Client: The target is an HK97 gp10 family phage protein from a Thermoprotei archaeon: MIKLYRKLGRIALKEFSDIVVDVEYREDRLRIHIVDGSFLDVWFSLTIKGKYAYHWERRFINGTVYRWDNARHEKWRSIGTYPHHFHEGTREKVKPFYAAKSPEDNFRKVLKYIRNYLSSRK

The starting binder is this nanobody: QVQLQESGGGSVQAGGSLKLSCAASGRTFDFRFMGWFRQAPGQDREFVATIARNGLAIYADSVKGRFTISRDNAKNTGYLQMNSLKPEDTAVYYCAAMVNRGGTIFRGYDYWGQGTQVTVSS

Folding the sequences together gives this model.
Amino acid sequence: MIKLYRKLGRIALKEFSDIVVDVEYREDRLRIHIVDGSFLDVWFSLTIKGKYAYHWERRFINGTVYRWDNARHEKWRSIGTYPHHFHEGTREKVKPFYAAKSPEDNFRKVLKYIRNYLSSRK
Amino acid sequence: QVQLQESGGGSVQAGGSLKLSCAASGRTFDFRFMGWFRQAPGQDREFVATIARNGLAIYADSVKGRFTISRDNAKNTGYLQMNSLKPEDTAVYYCAAMVNRGGTIFRGYDYWGQGTQVTVSS
Repeated sequence: MIKLYRKLGRIALKEFSDIVVDVEYREDRLRIHIVDGSFLDVWFSLTIKGKYAYHWERRFINGTVYRWDNARHEKWRSIGTYPHHFHEGTREKVKPFYAAKSPEDNFRKVLKYIRNYLSSRK
Repeated sequence: QVQLQESGGGSVQAGGSLKLSCAASGRTFDFRFMGWFRQAPGQDREFVATIARNGLAIYADSVKGRFTISRDNAKNTGYLQMNSLKPEDTAVYYCAAMVNRGGTIFRGYDYWGQGTQVTVSS
């Protein structure tokens, strides 16, 4: 798992240097520090194969949280990409997440979303 | 050694506009980010906008659509065009520049200006 987190950290610093200030390799996750003062936590389960969470923390900034995960909760079974789903701004606003085949490409999708959000004029 | 000097602050009625300038002098002008922060009395310094080396502009949610950040490398100067100003925009505005990788947005900016007052009357 540590090799994957290091690879993702390199992607963030090289391909997303326009929004990423730095990366932090924590014991159980990767933290990406974003230029607006927010952070993205990246977590992969050590015990459940393929289980992940991408958590973009903005509560200190504007009270919002953005989260991409595949936790198997009964209330999300109707989402067409179940178990993959995306919480947009609040935990209750749930959308499909069309996950890529690789964790690297999923990570890029998440950072592209963040870049688009932060650079939007609206 | 880099020195940053803000100018263009002043007083304006709500709905008005101001353009702030940040003149950079010294040995280096290759900043990763050149940005603006503001601090109202009794509050913490907050992020307003930053422009990355590749020209990507990032804005705080509270100023999106109203403020435009830019830089003129030939003049070694950054700008913040502030339109549709509100009384809530009243603050001291600081220019800041980042050349190195940092841990957090506040601690990552290496150089800071002295600040320029912006006052918006209702």

What does the site look like?

Consultant: Numbering is sequential along each chain. The binder's Arg32 hydrogen-bonds to the target backbone at Val20 and Val21, and its Asn54 to target Asp18. Binder Phe33, Thr50 and Ile58 surround target Val35, while CDR2 also reaches the helix carrying Arg115, Leu118 and Ser119. Structures and changes in binding alike are predicted here, not measured. Each variant is compared with the reference, the best design so far.

Client: What does Tyr59→Arg do? Tyr59 makes a backbone hydrogen bond with target Leu118.

Consultant: It brings a large predicted loss, with no reliable pose. Arginine could make the same backbone bond, so the tyrosine ring may matter for supporting the binder's own structure.

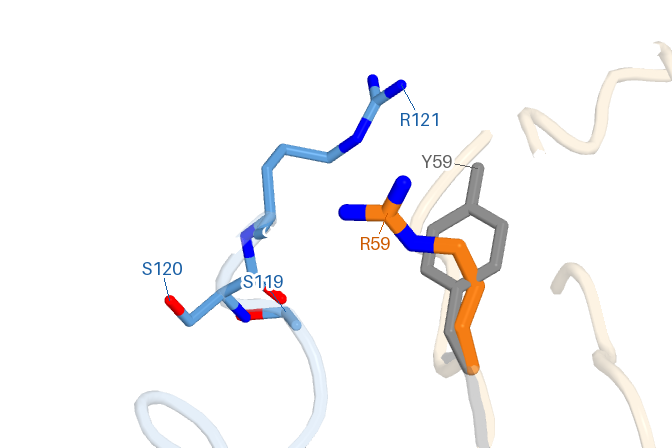
Tyr59→Arg near target Ser119, Ser120 and Arg121, with the old side chain gray, the new one orange and target residues blue. The close-ups each come from a single predicted structure, whose polar contacts are dashed; the text follows the consensus of the predictions, so the two can differ.

Client: And Ile105→Thr, at a CDR3 position with no stable target contact?

Consultant: It is computed to be favorable and becomes the reference. Thr105 makes no stable contact either, but binder Phe33 gains target Ile19 and Val21, and binder Arg107 reaches Gly37. The benefit is presumably indirect.

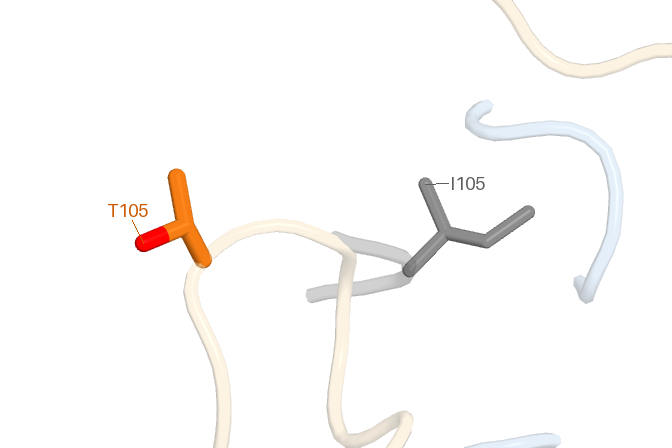
Ile105→Thr, with no target residue close enough to draw.

Client: What about Asn54→His with Leu56→Gln? Asn54 bonds to target Asp18, and Leu56 lies against Asp18, Arg115 and Ser119.

Consultant: The modelled interaction gets much weaker. The pose shifts, His54 loses Asp18, and Gln56 only grazes Ser119. A compact hydrogen-bond donor beside a nonpolar side chain probably suits this spot, though the two effects cannot be separated.

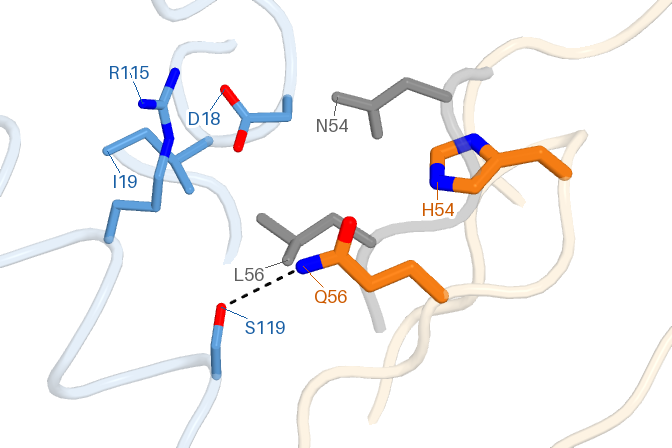
Asn54→His and Leu56→Gln near target Asp18, Ile19, Arg115 and Ser119.

Client: Thr104 has no lasting hold on the target. How does Thr104→Asn fare?

Consultant: It ranks worse. Asn104 reaches target Leu13, but binder Phe33 loses Ile19 and binder Arg107 loses Gly37. The new contact may come at the expense of the loop's placement.

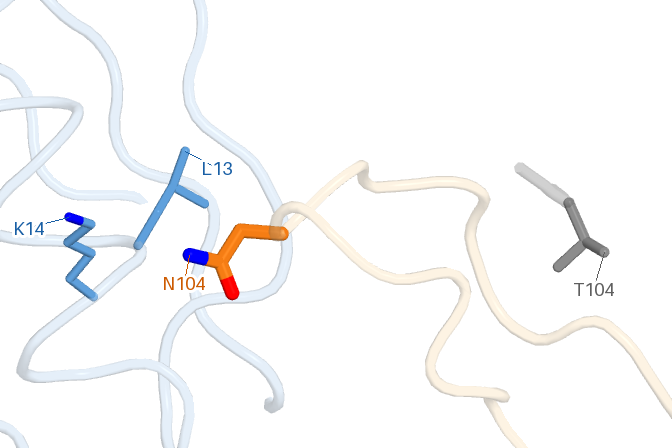
Thr104→Asn near target Leu13 and Lys14.

Client: And Arg32→Val with Phe33→Ser? Arg32 bonds to the target backbone at Val20, and Phe33 touches Asp18, Ile19, Val21 and Val35.

Consultant: The pair is far inferior by the score, and no dependable pose emerges. Valine's side chain cannot donate hydrogen bonds, a plausible cause, but neither mutation is isolated.

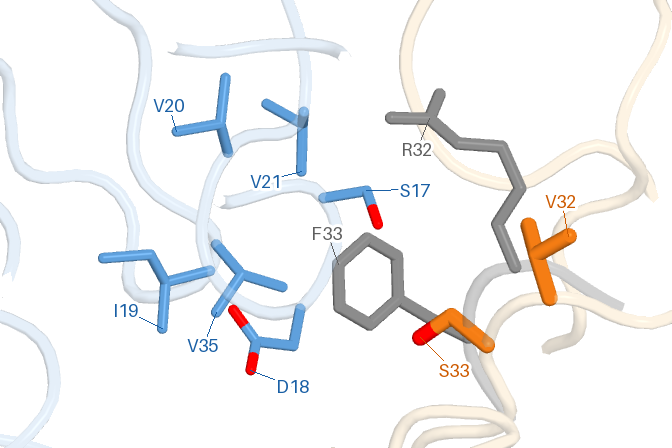
Arg32→Val and Phe33→Ser beside target Ser17 through Val21 and Val35.

Client: What of Leu56→Ile with Gly102→Ser? Leu56 meets target Asp18, Arg115 and Ser119, while Gly102 skims Val21 and Asp22.

Consultant: These modest changes give a large predicted loss and leave the placement uncertain. Isoleucine branches closer to the backbone, and serine allows fewer conformations than glycine; either might disturb the fit.

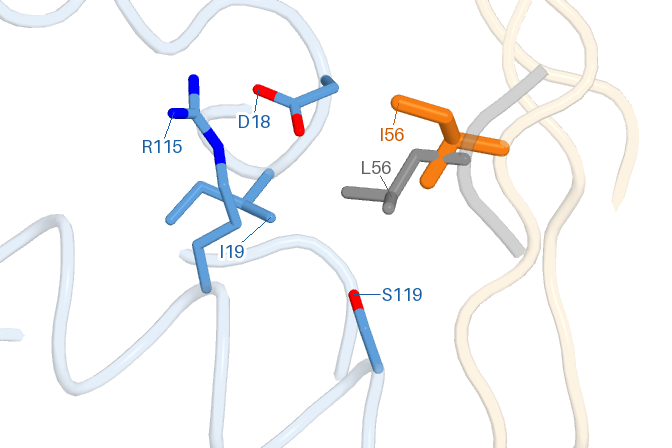
Leu56→Ile near target Asp18, Ile19, Arg115 and Ser119.

Client: How about Phe106→Glu? Phe106 has no stable target contact.

Consultant: It is computed to be strongly unfavorable, without a credible pose. Contacts do not explain this, though a negative charge might be unwelcome near target Asp22 and Glu24.

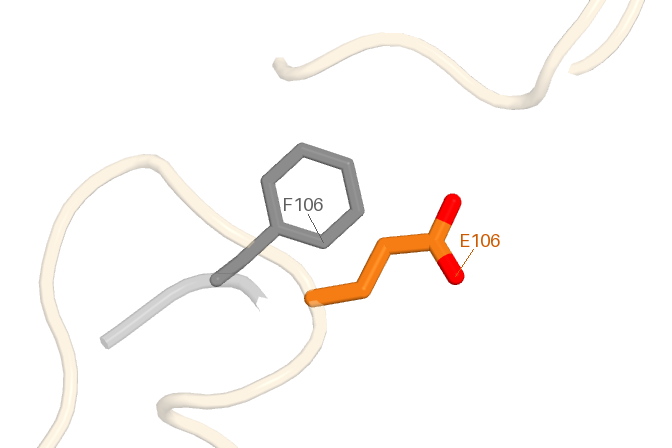
Phe106→Glu, with no target residue within drawing range.

Client: And Thr50→Gly with Ala57→Ser? Thr50 rests on target Val35, and Ala57 brushes Leu118 and Ser119.

Consultant: The modelled interaction gets weaker. Ser57 behaves much like alanine, while Gly50 loses Val35, although binder Tyr109 gains a bond to that residue's backbone. The lost packing is a likely contributor.

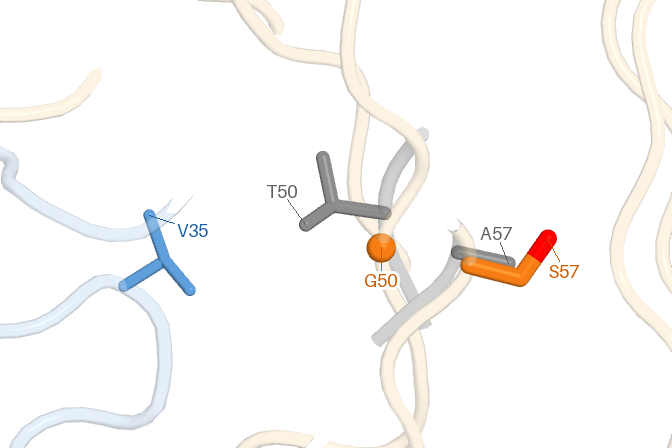
Thr50→Gly and Ala57→Ser, with target Val35.

Client: What about Tyr59→Asp with Arg101→Phe? In this reference Tyr59 lightly touches target Leu118 and Arg121, and Arg101 lies against Leu13.

Consultant: The variant ranks far worse and has no trustworthy pose. Both charged replacements for Tyr59 thus accompany losses, although here Phe101 could share the blame.

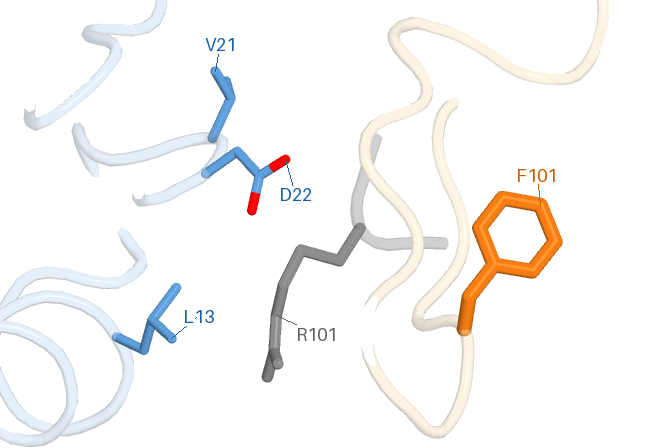
Arg101→Phe near target Leu13, Val21 and Asp22.

Client: And Met98→Asp with Thr104→Ile? Met98 contacts target Val21, while Thr104 has no regular partner.

Consultant: The predicted result is about level, so the reference stays. In a shifted pose, Asp98 loses Val21 and Ile104 meets target Asp36 and Gly37. Gains and losses may cancel.

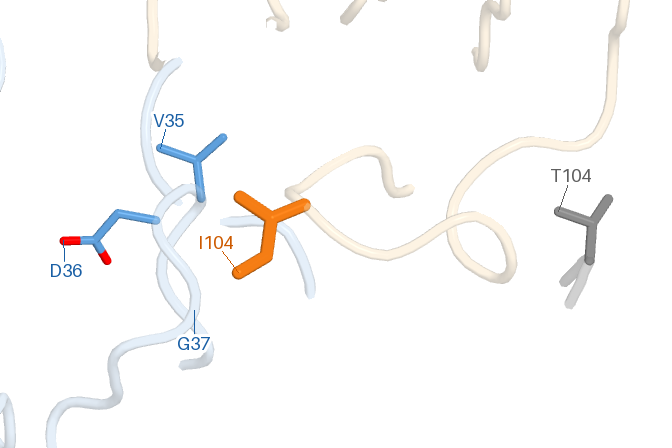
Thr104→Ile near target Val35, Asp36 and Gly37.

Client: What happens with Ala57→Leu and Arg101→Pro? Ala57 grazes target Leu118 and Ser119, and Arg101 leans on Leu13.

Consultant: There is a large predicted loss. Leu57 only brushes Leu118, Pro101 only brushes Leu13 and Val21, and several contacts around the target helix disappear. Proline may constrain CDR3 badly, but its effect is not isolated.

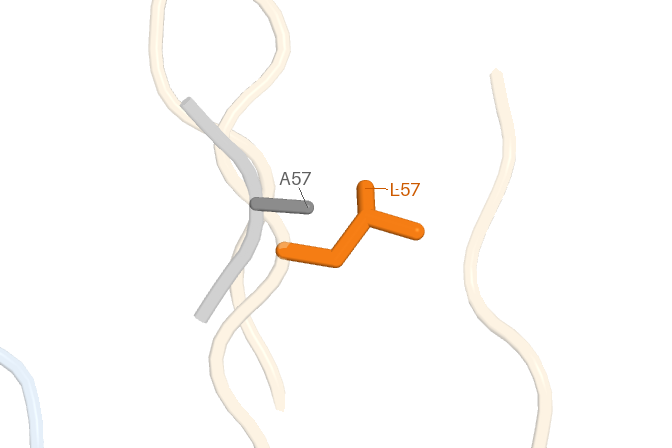
Ala57→Leu, with no target residue near enough to show.

Client: And Thr105→Asn with Phe106→Gly, neither of which holds the target steadily?

Consultant: The pair is superior by the score and becomes the reference. Neither new residue makes a stable contact in this model; binder Asp61 gains target Tyr117, and binder Phe33 loses Val21. Glycine may free the loop without adding glutamate's charge, but credit belongs to the pair.

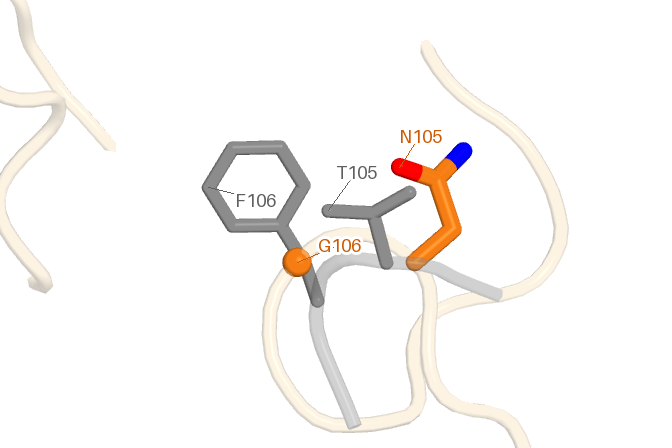
Thr105→Asn and Phe106→Gly, with no target residue close enough to draw.

Client: How does Ala57→Leu do with Thr104→Asn? Ala57 still skims target Leu118 and Ser119, and Thr104 lacks a stable contact.

Consultant: It is computed to be unfavorable. Leu57 also grazes target Arg121 and Asn104 reaches Leu13, but binder Arg32 and Tyr59 lose their bonds to the backbone of Val21 and Leu118. Asn104 ranks worse on its own, so it is the likelier cause.

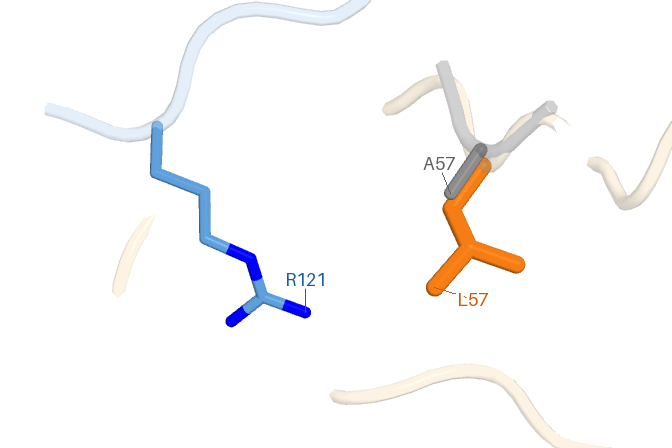
Ala57→Leu near target Arg121.

Client: And Thr50→Val with Thr104→Asn? Thr50 sits against target Val35, and Thr104 remains unengaged.

Consultant: The modelled interaction gets much weaker. Val50 keeps Val35 and Asn104 finds no stable partner, while binder Arg32 loses its Val21 bond and binder Leu56 loses Arg115. Asn104 is again suspect, though threonine's hydroxyl at position 50 may matter too.

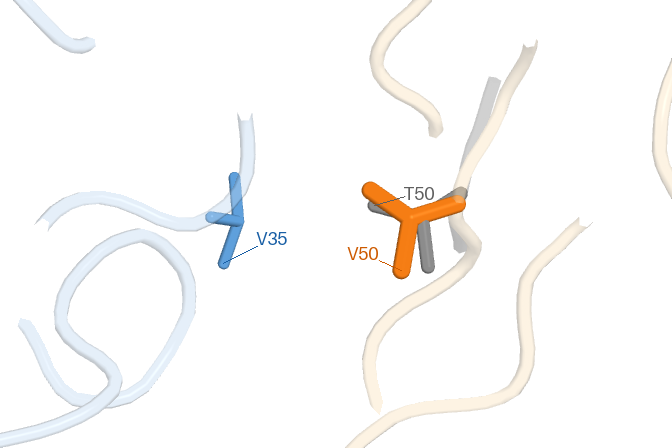
Thr50→Val beside target Val35.

Client: What about Phe33→Gly with Ala57→Leu? Phe33 touches target Asp18, Ile19 and Val35, and Ala57 brushes Leu118 and Ser119.

Consultant: This is a predicted gain, and the new reference. Gly33 has no stable contact and Leu57 remains marginal. The pose shifts: binder Arg32 gains the target backbone at Ser17, Lys64 that at Ser120, and Phe47 reaches Val35, while Leu56 and Ile58 give up some contacts. Removing the ring may let the binder settle differently, though neither mutation is tested alone. It also suggests that losing Arg32 matters more in the Arg32→Val, Phe33→Ser pair.

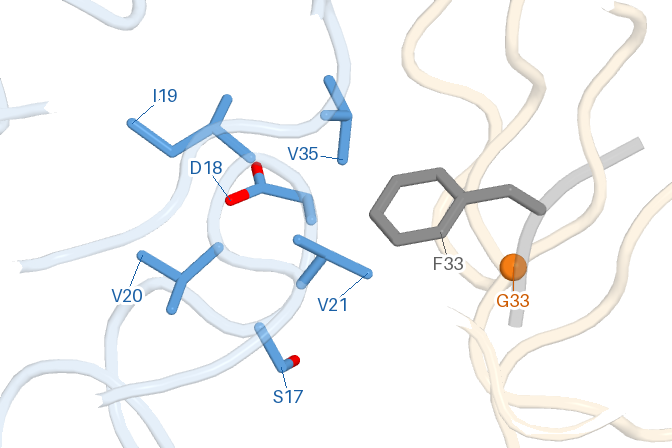
Phe33→Gly beside target Ser17 through Val21 and Val35.

Client: Which design is best overall?

Consultant: That last one, which carries Phe33→Gly, Ala57→Leu, Ile105→Asn and Phe106→Gly. It ranks far better than the start and has a confidently predicted interface: QVQLQESGGGSVQAGGSLKLSCAASGRTFDFRGMGWFRQAPGQDREFVATIARNGLLIYADSVKGRFTISRDNAKNTGYLQMNSLKPEDTAVYYCAAMVNRGGTNGRGYDYWGQGTQVTVSS

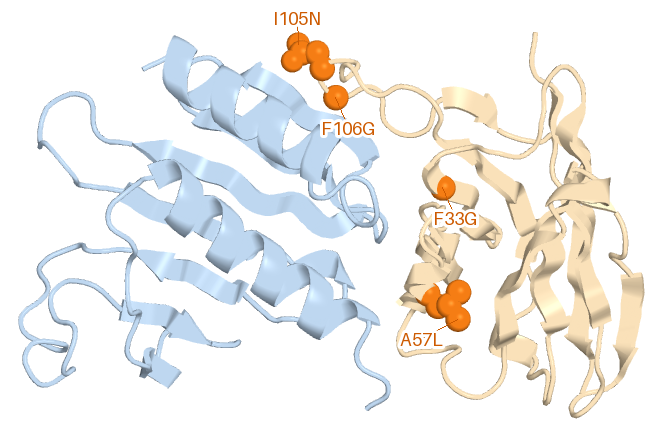
The final complex, with the target pale blue, the binder pale orange and side chains that differ from the start as orange spheres.

Client: So what does this target want from a binder?

Consultant: The predictions favor hydrogen bonds to its exposed backbone, around a nonpolar patch. In the final model, the long donor side chain of binder Arg32 reaches the backbone of target Ser17, Val20 and Val21, and binder Lys64 reaches that of Ser120. Binder Phe47, Thr50, Met98 and Tyr109 cover the patch formed by target Val21 and Val35. In CDR2, a compact donor, Asn54, bonds to target Asp18, while nonpolar Leu56 and Ile58 meet the helix.

That model also lays CDR3 along the target strand. Binder Asn105 and Gly106 pair backbone to backbone with target Val23, and Thr104, Gly106, Arg107 and Gly108 bond to target Asp22. This arrangement appears to suit a small polar residue at 105 and glycine at 106.

The predictions favor avoiding Arg59, Asn104 and Glu106, each unfavorable alone. They also favor keeping Arg32, Thr50, Asn54, Leu56, Arg101 and Gly102, less certainly, since those change only in pairs. Bulk at position 33 appears dispensable, at least alongside Leu57.